Side-chain changes in a minibinder against HypA

The starting design was an 84-residue minibinder modelled against the hydrogenase maturation factor HypA from Pseudomonadota. All the structures and binding effects described here were computed, and none was measured.

Target sequence: MHELSIARSLIDLASEYAEENRACGVDHIFVRLGVLSGMLRPLHFCFTSAAKGTVCEGATLDIEEVPVTVRCANCGQEGVPVNRHSLRCPKCFSTTVRIVTGNEMQLVSIKVNTARDSHEHLC

Starting binder sequence: QLSKSEVFKEIQKLERQVAREAGYPKIVDPETGKIEIPIPGGSFSEENLLKNIDEAIEIFKKQKNSENYKKLKKYKKIFLKLSQ

Predicted structure:
Amino acid sequence: MHELSIARSLIDLASEYAEENRACGVDHIFVRLGVLSGMLRPLHFCFTSAAKGTVCEGATLDIEEVPVTVRCANCGQEGVPVNRHSLRCPKCFSTTVRIVTGNEMQLVSIKVNTARDSHEHLC
Amino acid sequence: QLSKSEVFKEIQKLERQVAREAGYPKIVDPETGKIEIPIPGGSFSEENLLKNIDEAIEIFKKQKNSENYKKLKKYKKIFLKLSQ
Repeated sequence: MHELSIARSLIDLASEYAEENRACGVDHIFVRLGVLSGMLRPLHFCFTSAAKGTVCEGATLDIEEVPVTVRCANCGQEGVPVNRHSLRCPKCFSTTVRIVTGNEMQLVSIKVNTARDSHEHLC
Repeated sequence: QLSKSEVFKEIQKLERQVAREAGYPKIVDPETGKIEIPIPGGSFSEENLLKNIDEAIEIFKKQKNSENYKKLKKYKKIFLKLSQ
């Protein structure tokens, strides 16, 4: 599944950072997802399964939704499109627009537990 | 030879190099003591990786970092070949 592959890519990236920082567990994963990515619901759905057996198991997935904005090739206007189904320029209604935001799939940060706590987790 | 996933990871490492030079410190949560680690350029899809890679190439070019510029251009070329 494409959605599961994306969830595994997120978890692999987060796990690499956690391991490089000698973390024994990931507590939170902060992600920016564009509305046009199509992943807002699927990523939440796949996350728990994909995280099993990894340092990210049990982590809270926090998603920041990024809205659609476009830049018009006709008049140069940048903004929220008139109609999210056909992505038209808000000023001149042209369909010749470039998507500026709305396709993001970015891991922003992770919050981790480390072995430096004196009595909690040994890594 | 490098697989598509290995090349993907090498590109991610070069993106981290750009971000490390920008200086994103770790943040300790004062209430819990847990550490928040920022992940600049944290693309986890192929589309986002390719979108961000050109920005990273331009940054290395402006910094006159010819080693990382050449590496990143090489890995982009390999990745696009393996994506066909």

The binder laid its second strand and the following loop along the target strand that runs from Met105 to Asn113. Binder residues Ile35, Ile37, Ile39, Gly42 and Phe44 made backbone hydrogen bonds to target residues Val112, Ile110, Val108, Leu107 and Met105, respectively. The binder's first helix lay against a target helix, offering Lys9 and Arg16 to an acidic patch formed by the target's Glu16 and Glu20. Each variant was built on the best design so far, the incumbent, and compared with it. Changes always refer to binder positions.

1. Q12R+K34I changed two separate regions. Binder Gln12, in the first helix, had rested on target Leu13, while Lys34, in the second strand, had formed a salt bridge with target Asp27 and lain against Lys111 and Asn113. In this variant, the binder's predicted hold on the target was essentially unchanged. Arg12 kept Leu13 and added a salt bridge to target Glu16. Ile34 touched only Lys111, and binder Asp29 lost its salt bridge to that lysine. Gains and losses may have cancelled, or none may have mattered much. The starting design remained the incumbent.

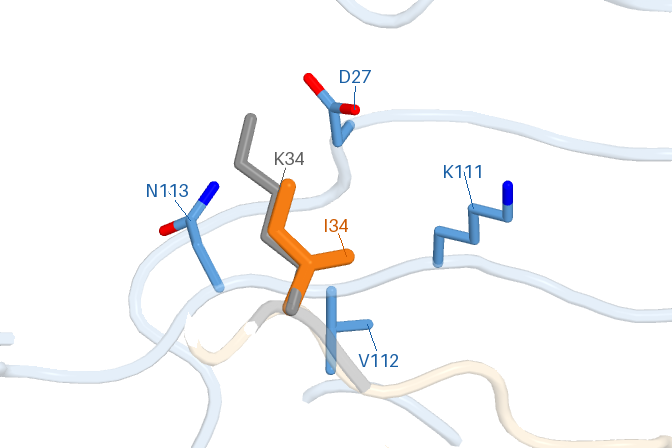
K34I beside target Asp27, Lys111, Val112 and Asn113, with the old side chain in gray, the new one in orange and target residues in blue. In every panel, a dashed line is a polar contact in that particular model; the text counts only contacts that most of the models share.

2. K34N+F44Y altered the same lysine along with binder Phe44, a loop residue nestled among target Ile6, Ser9, Leu10, Val31, Leu43 and Met105 through Leu107. Set against the target, the variant showed a loss in predicted affinity. It could not be placed reliably, so its contacts are unknown. A tyrosine hydroxyl could be costly in such a nonpolar pocket, but the two changes were not separated. Neither was kept.

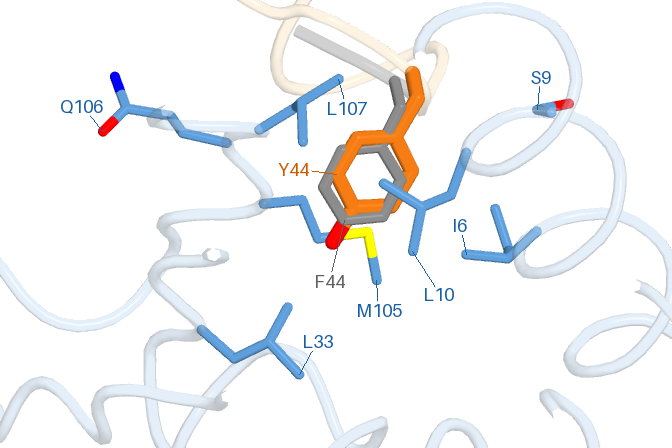
F44Y among target Ile6, Ser9, Leu10, Leu33, Met105, Gln106 and Leu107.

3. G41L put a side chain on a glycine in the binder loop between Ile39 and Phe44, where there had been no consistent contact with the target. With G41L, the modelled association improved greatly. Leu41 made no lasting contact either, and Phe44 ceased to touch target Leu43, so the contacts do not explain the gain. Leucine allows fewer backbone conformations than glycine and might have steadied the loop, though that is conjecture. This variant became the incumbent.

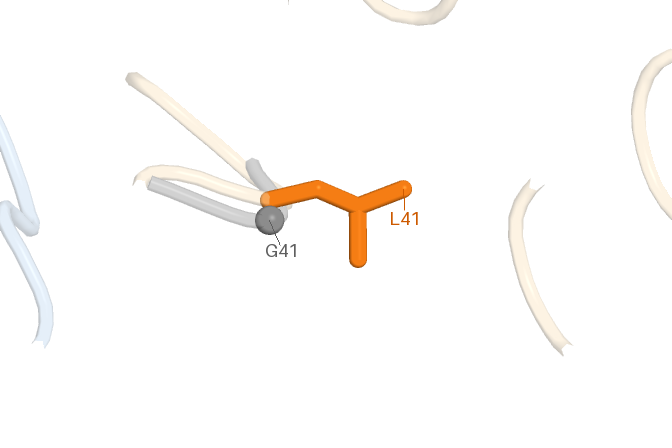
G41L, with no target residue near enough to be drawn.

4. I39P replaced the binder loop isoleucine that had lain against target Tyr17, Leu107, Ser109 and Ile110 and shared a backbone hydrogen bond with Val108. The binder was now predicted to bind the target far less readily. Pro39 still reached Tyr17, Leu107 and Ser109, but the Ile110 contact and the hydrogen bond were gone. Proline has no amide hydrogen to donate and constrains the backbone, so it probably interrupted the strand pairing while also filling the site less well. The change was dropped.

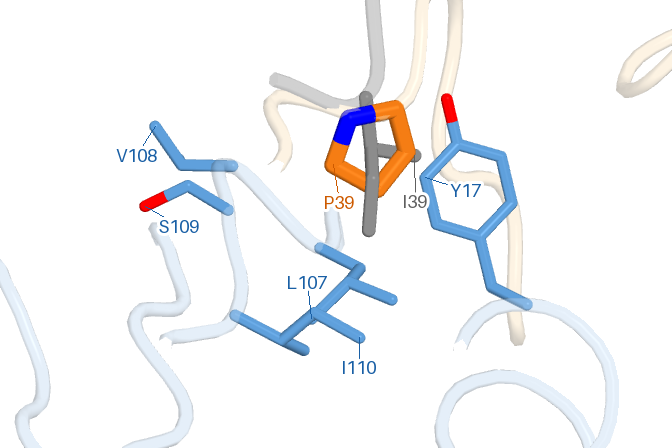
I39P next to target Tyr17 and Leu107 through Ile110.

5. D29G+F44V removed the aspartate in the binder's first strand that had paired with target Lys111, and shortened Phe44, which had filled its pocket and made a backbone hydrogen bond to target Ser9. The computed hold on the target was much weaker. Gly29 made no stable contact, and Val44 reached only Ser9, Leu10 and Met105. Binder Lys34 also drew away from target Asp27 and Lys111. New contacts from binder Gly33 to target Thr114 and from Ile35 to Val112 evidently did not compensate. An underfilled pocket is a plausible cause, although the glycine may have contributed. The incumbent stayed.

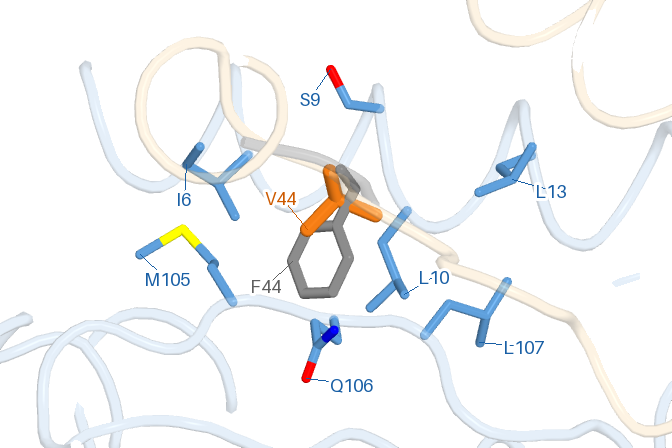
F44V among target Ile6, Ser9, Leu10, Leu13, Met105, Gln106 and Leu107.

6. I37D introduced a charge in the binder's second strand, where Ile37 had sat against target Asn21, Ile110 and Val112 and hydrogen bonded to the Ile110 backbone. The prediction for this variant was a large loss in affinity. No dependable bound arrangement emerged. Burying a carboxylate against two aliphatic side chains is expensive, and aspartate is a poor strand former, so the position probably needed both the nonpolar bulk and the strand preference of isoleucine. The change was discarded.

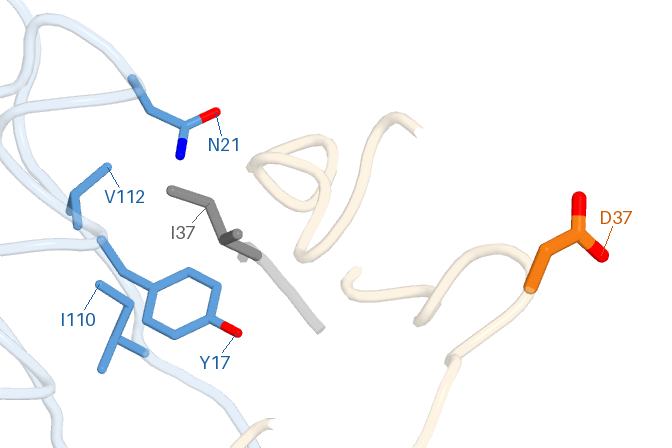
I37D, with the variant laid onto the earlier design's pose, near target Tyr17, Asn21, Ile110 and Val112.

7. E15D+E47A changed two binder glutamates. Glu15, in the first helix, had made no regular target contact, and Glu47, in the second, had only grazed target Asn103. With this pair, the predicted association deteriorated sharply. Asp15 brushed target Tyr17, Ala47 had no persistent partner, and binder Lys34 picked up target Asn113. These small differences do not account for the result. Aspartate's low helix propensity might have unsettled the first helix, but neither change was tested alone, and neither was retained.

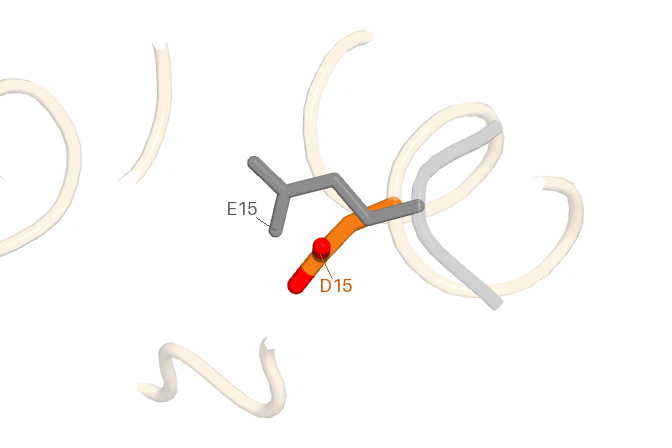
E15D, with no target residue within drawing range.

8. E15K+F44L reversed the charge at the peripheral binder Glu15 and exchanged the pocket-filling ring of Phe44 for an aliphatic side chain. The modelled binder engaged the target less readily. Lys15 found no steady partner. Leu44 touched target Leu10, Met105 and Gln106 and had a backbone hydrogen bond to Met105, but it missed Ile6, Ser9, Val31 and Leu107. This suggests that hydrophobicity without the ring's reach was insufficient, though an effect of Lys15 cannot be excluded. The G41L design remained the incumbent.

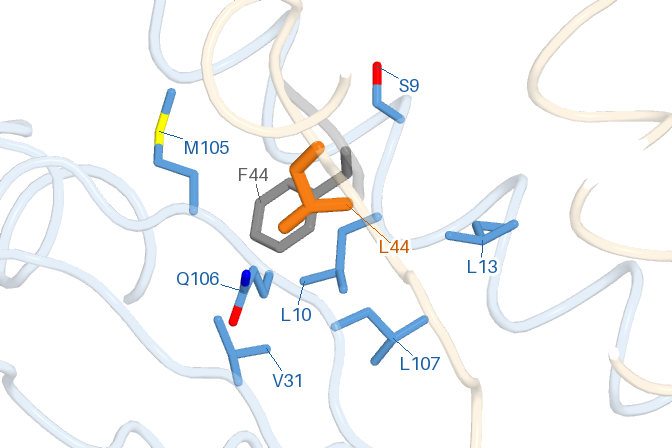
F44L among target Ser9, Leu10, Leu13, Val31, Met105, Gln106 and Leu107.

9. K34E reversed the charge of the binder lysine that had bridged to target Asp27 and leaned on Lys111. In the K34E variant, the predicted hold was about the same. Glu34 sat against Asp27 despite their like charges, and binder Glu36 gained a contact with target Lys111. The original salt bridge therefore seemed to contribute little, perhaps because water screens charges at this edge of the interface. The incumbent kept its lysine.

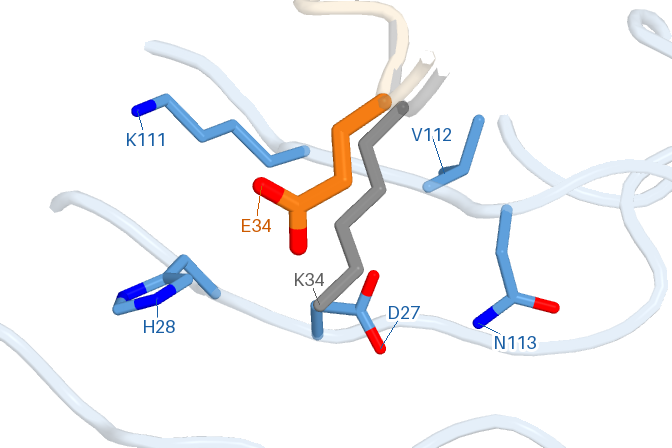
K34E beside target Asp27, His28, Lys111, Val112 and Asn113.

10. I35T made a residue in the binder's second strand more polar. In the incumbent, Ile35 had engaged the target only through a backbone hydrogen bond with Val112. The variant gave no appreciable change in computed affinity. Thr35 preserved that bond. Threonine is β-branched like isoleucine and suits a strand, which was probably enough at a position working through its main chain. The change was not carried forward.

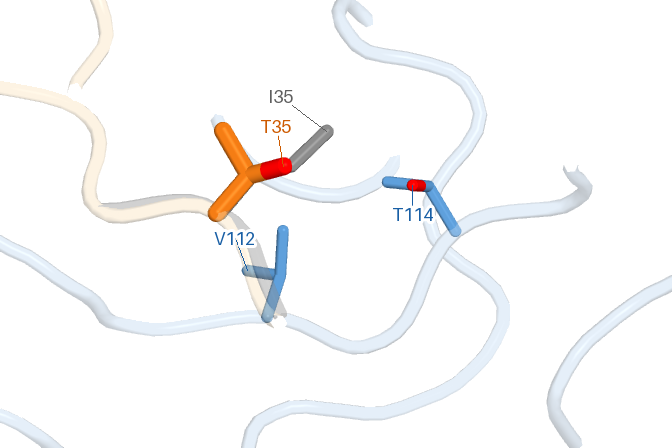
I35T next to target Val112 and Thr114.

11. I37G+I39V trimmed the two binder isoleucines that had flanked target Ile110 and hydrogen bonded to the backbone at Ile110 and Val108. With both changes, the modelled association deteriorated severely. Neither new residue held a consistent contact, and the binder shifted on the target. Binder Lys26, Asp29 and Lys34 lost target Asn21, Lys111 and Asp27, respectively, while Arg16, Ile35 and Leu41 settled on target Leu13, Ile110 and Leu107. The isoleucines had apparently kept the strand in place. Glycine was the more drastic change, but valine was never tried alone. Both were dropped.

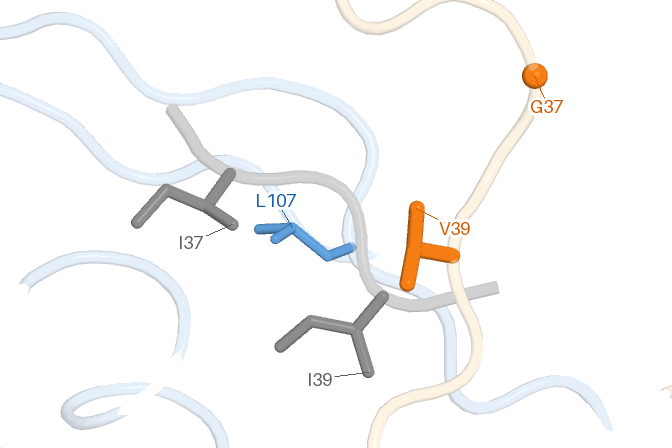
I39V and I37G near target Leu107, with the old binder laid onto the new pose.

12. E47L placed a hydrophobic residue in the binder's second helix, where Glu47 had just skimmed target Asn103. The binder was expected to bind much as before. Leu47 made fuller contact with Asn103, but a leucine resting on a polar amide at the rim presumably earned little. The incumbent was unchanged.

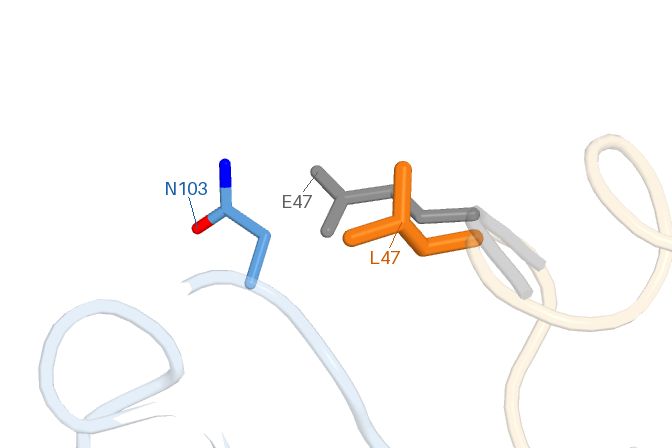
E47L beside target Asn103.

13. Q12R+S43Q changed two lightly engaged binder residues. Gln12 had been in glancing contact with target Ser9 and Leu13, and Ser43, in the loop, with Leu13. In this variant, the predicted hold on the target was much stronger. Arg12 lay against Leu13 and Glu16 and formed a salt bridge with the latter, while Gln43 brushed Leu13, Met105 and Gln106. Binder Lys34 gained target Asn113, Phe44 lost its packing against Ser9, and Asn48 left Met105. Arginine suits the acidic patch, but the same bridge had brought no net gain alongside K34I in variant 1, so neither change can take sole credit. The pair joined G41L in the new incumbent.

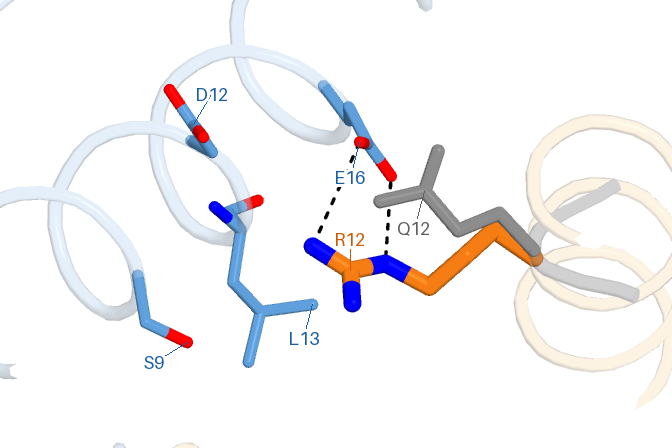
Q12R near target Ser9, Asp12, Leu13 and Glu16, with the old binder laid onto the new pose.

14. R16L+E36D altered the binder's first helix and second strand. Arg16 had bridged target Glu16 and Glu20 and lain on Tyr17, while Glu36 had hydrogen bonded to target Ser109. Against the target, the variant registered a loss in predicted affinity. Leu16 retained only Tyr17, and Asp36 traded Ser109 for Lys111. Binder Ile39 swapped its packing on target Ile110 for Val108, Pro40 met Tyr17, and Phe44 lost its hydrogen bond to Ser9. Removing two salt bridges from the acidic patch seemed the likeliest cause. The pair was not adopted.

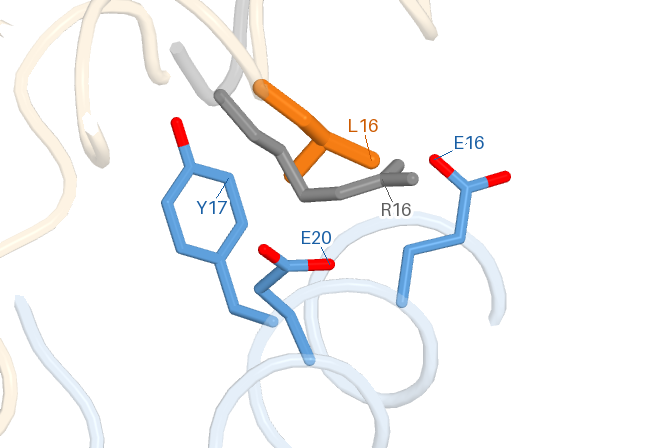
R16L facing target Glu16, Tyr17 and Glu20.

15. E36D alone shortened the binder glutamate that had rested on target Ser109 and hydrogen bonded to it. With E36D, the computed association seemed to hold. Asp36 again lay against target Lys111 instead. The Ser109 bond thus appeared dispensable, which points to R16L as the main source of the loss in variant 14. The incumbent kept Glu36.

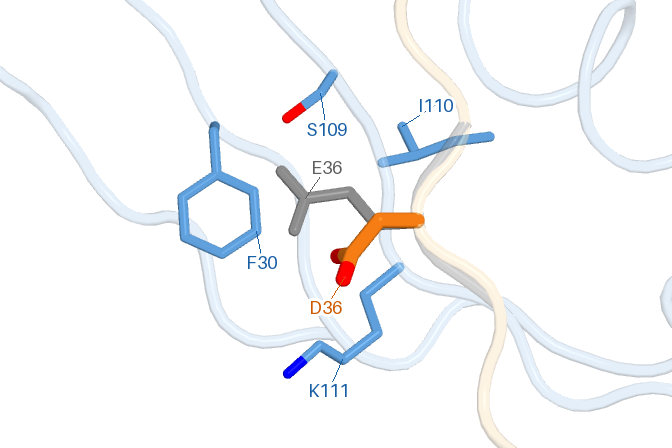
E36D near target Phe30, Ser109, Ile110 and Lys111.

16. G33L+F44A enlarged a residue in the binder's second strand and cut back one in the loop. Gly33 had scarcely reached target Arg116, whereas Phe44 had lain among Ile6, Leu10 and Met105 through Leu107, with backbone hydrogen bonds to Ser9 and Met105. The binder was predicted to bind far less readily. Its position on the target could not be established. Alanine would leave the pocket largely empty, though leucine might also have strained the backbone at the former glycine. Neither change was kept.

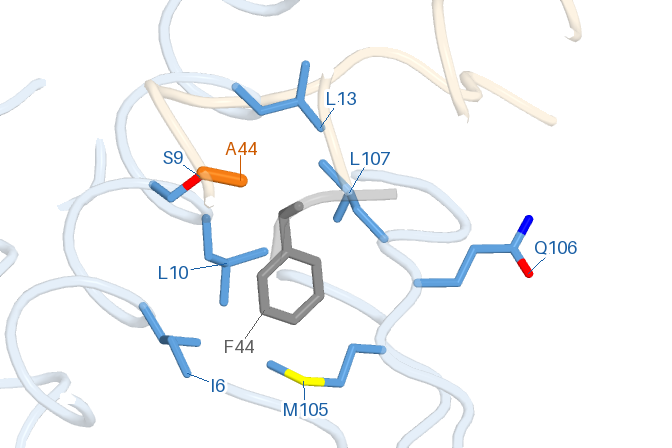
F44A, with the variant laid onto the earlier design's pose, among target Ile6, Ser9, Leu10, Leu13, Met105, Gln106 and Leu107.

The best design overall was variant 13, carrying Q12R+G41L+S43Q. Its predicted binding was far better than that of the starting design, and its interface was modelled with confidence.

Final binder sequence: QLSKSEVFKEIRKLERQVAREAGYPKIVDPETGKIEIPIPLGQFSEENLLKNIDEAIEIFKKQKNSENYKKLKKYKKIFLKLSQ

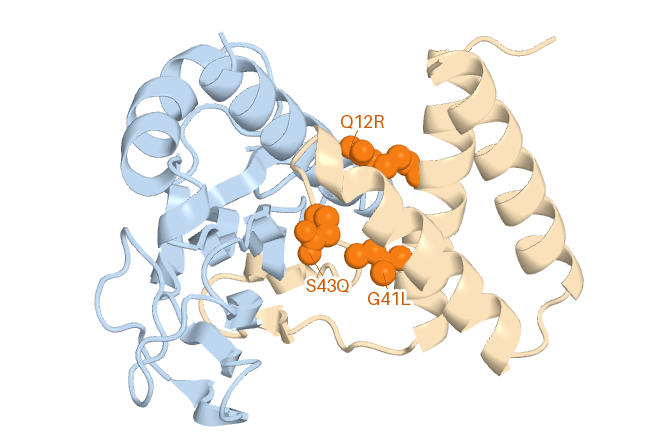
The whole final complex, with the target in pale blue, the binder in pale orange and the side chains that differ from the start as orange spheres.

For this target, the predictions favored unbroken backbone pairing along Met105 to Val112, supported by nonpolar side chains. Binder positions 37 and 39 did best as isoleucines around target Ile110, and position 44 as phenylalanine against Ile6, Leu10 and Met105 through Leu107. Every variant replacing that phenylalanine fared worse, although each carried a second change. Facing target Glu16 and Glu20, the predictions favored arginine at binder position 16 and, less certainly, at 12, where it came with Gln43. Leucine was favored over glycine at 41 despite making no steady contact.

Binder positions 34, 35, 36 and 47 each tolerated a single change with little predicted effect. The predictions argued against charge or glycine at 37, proline at 39, a smaller or hydroxylated side chain at 44 and loss of the positive charge at 16. They also urged caution with seemingly mild changes outside the main contacts, as E15D+E47A showed.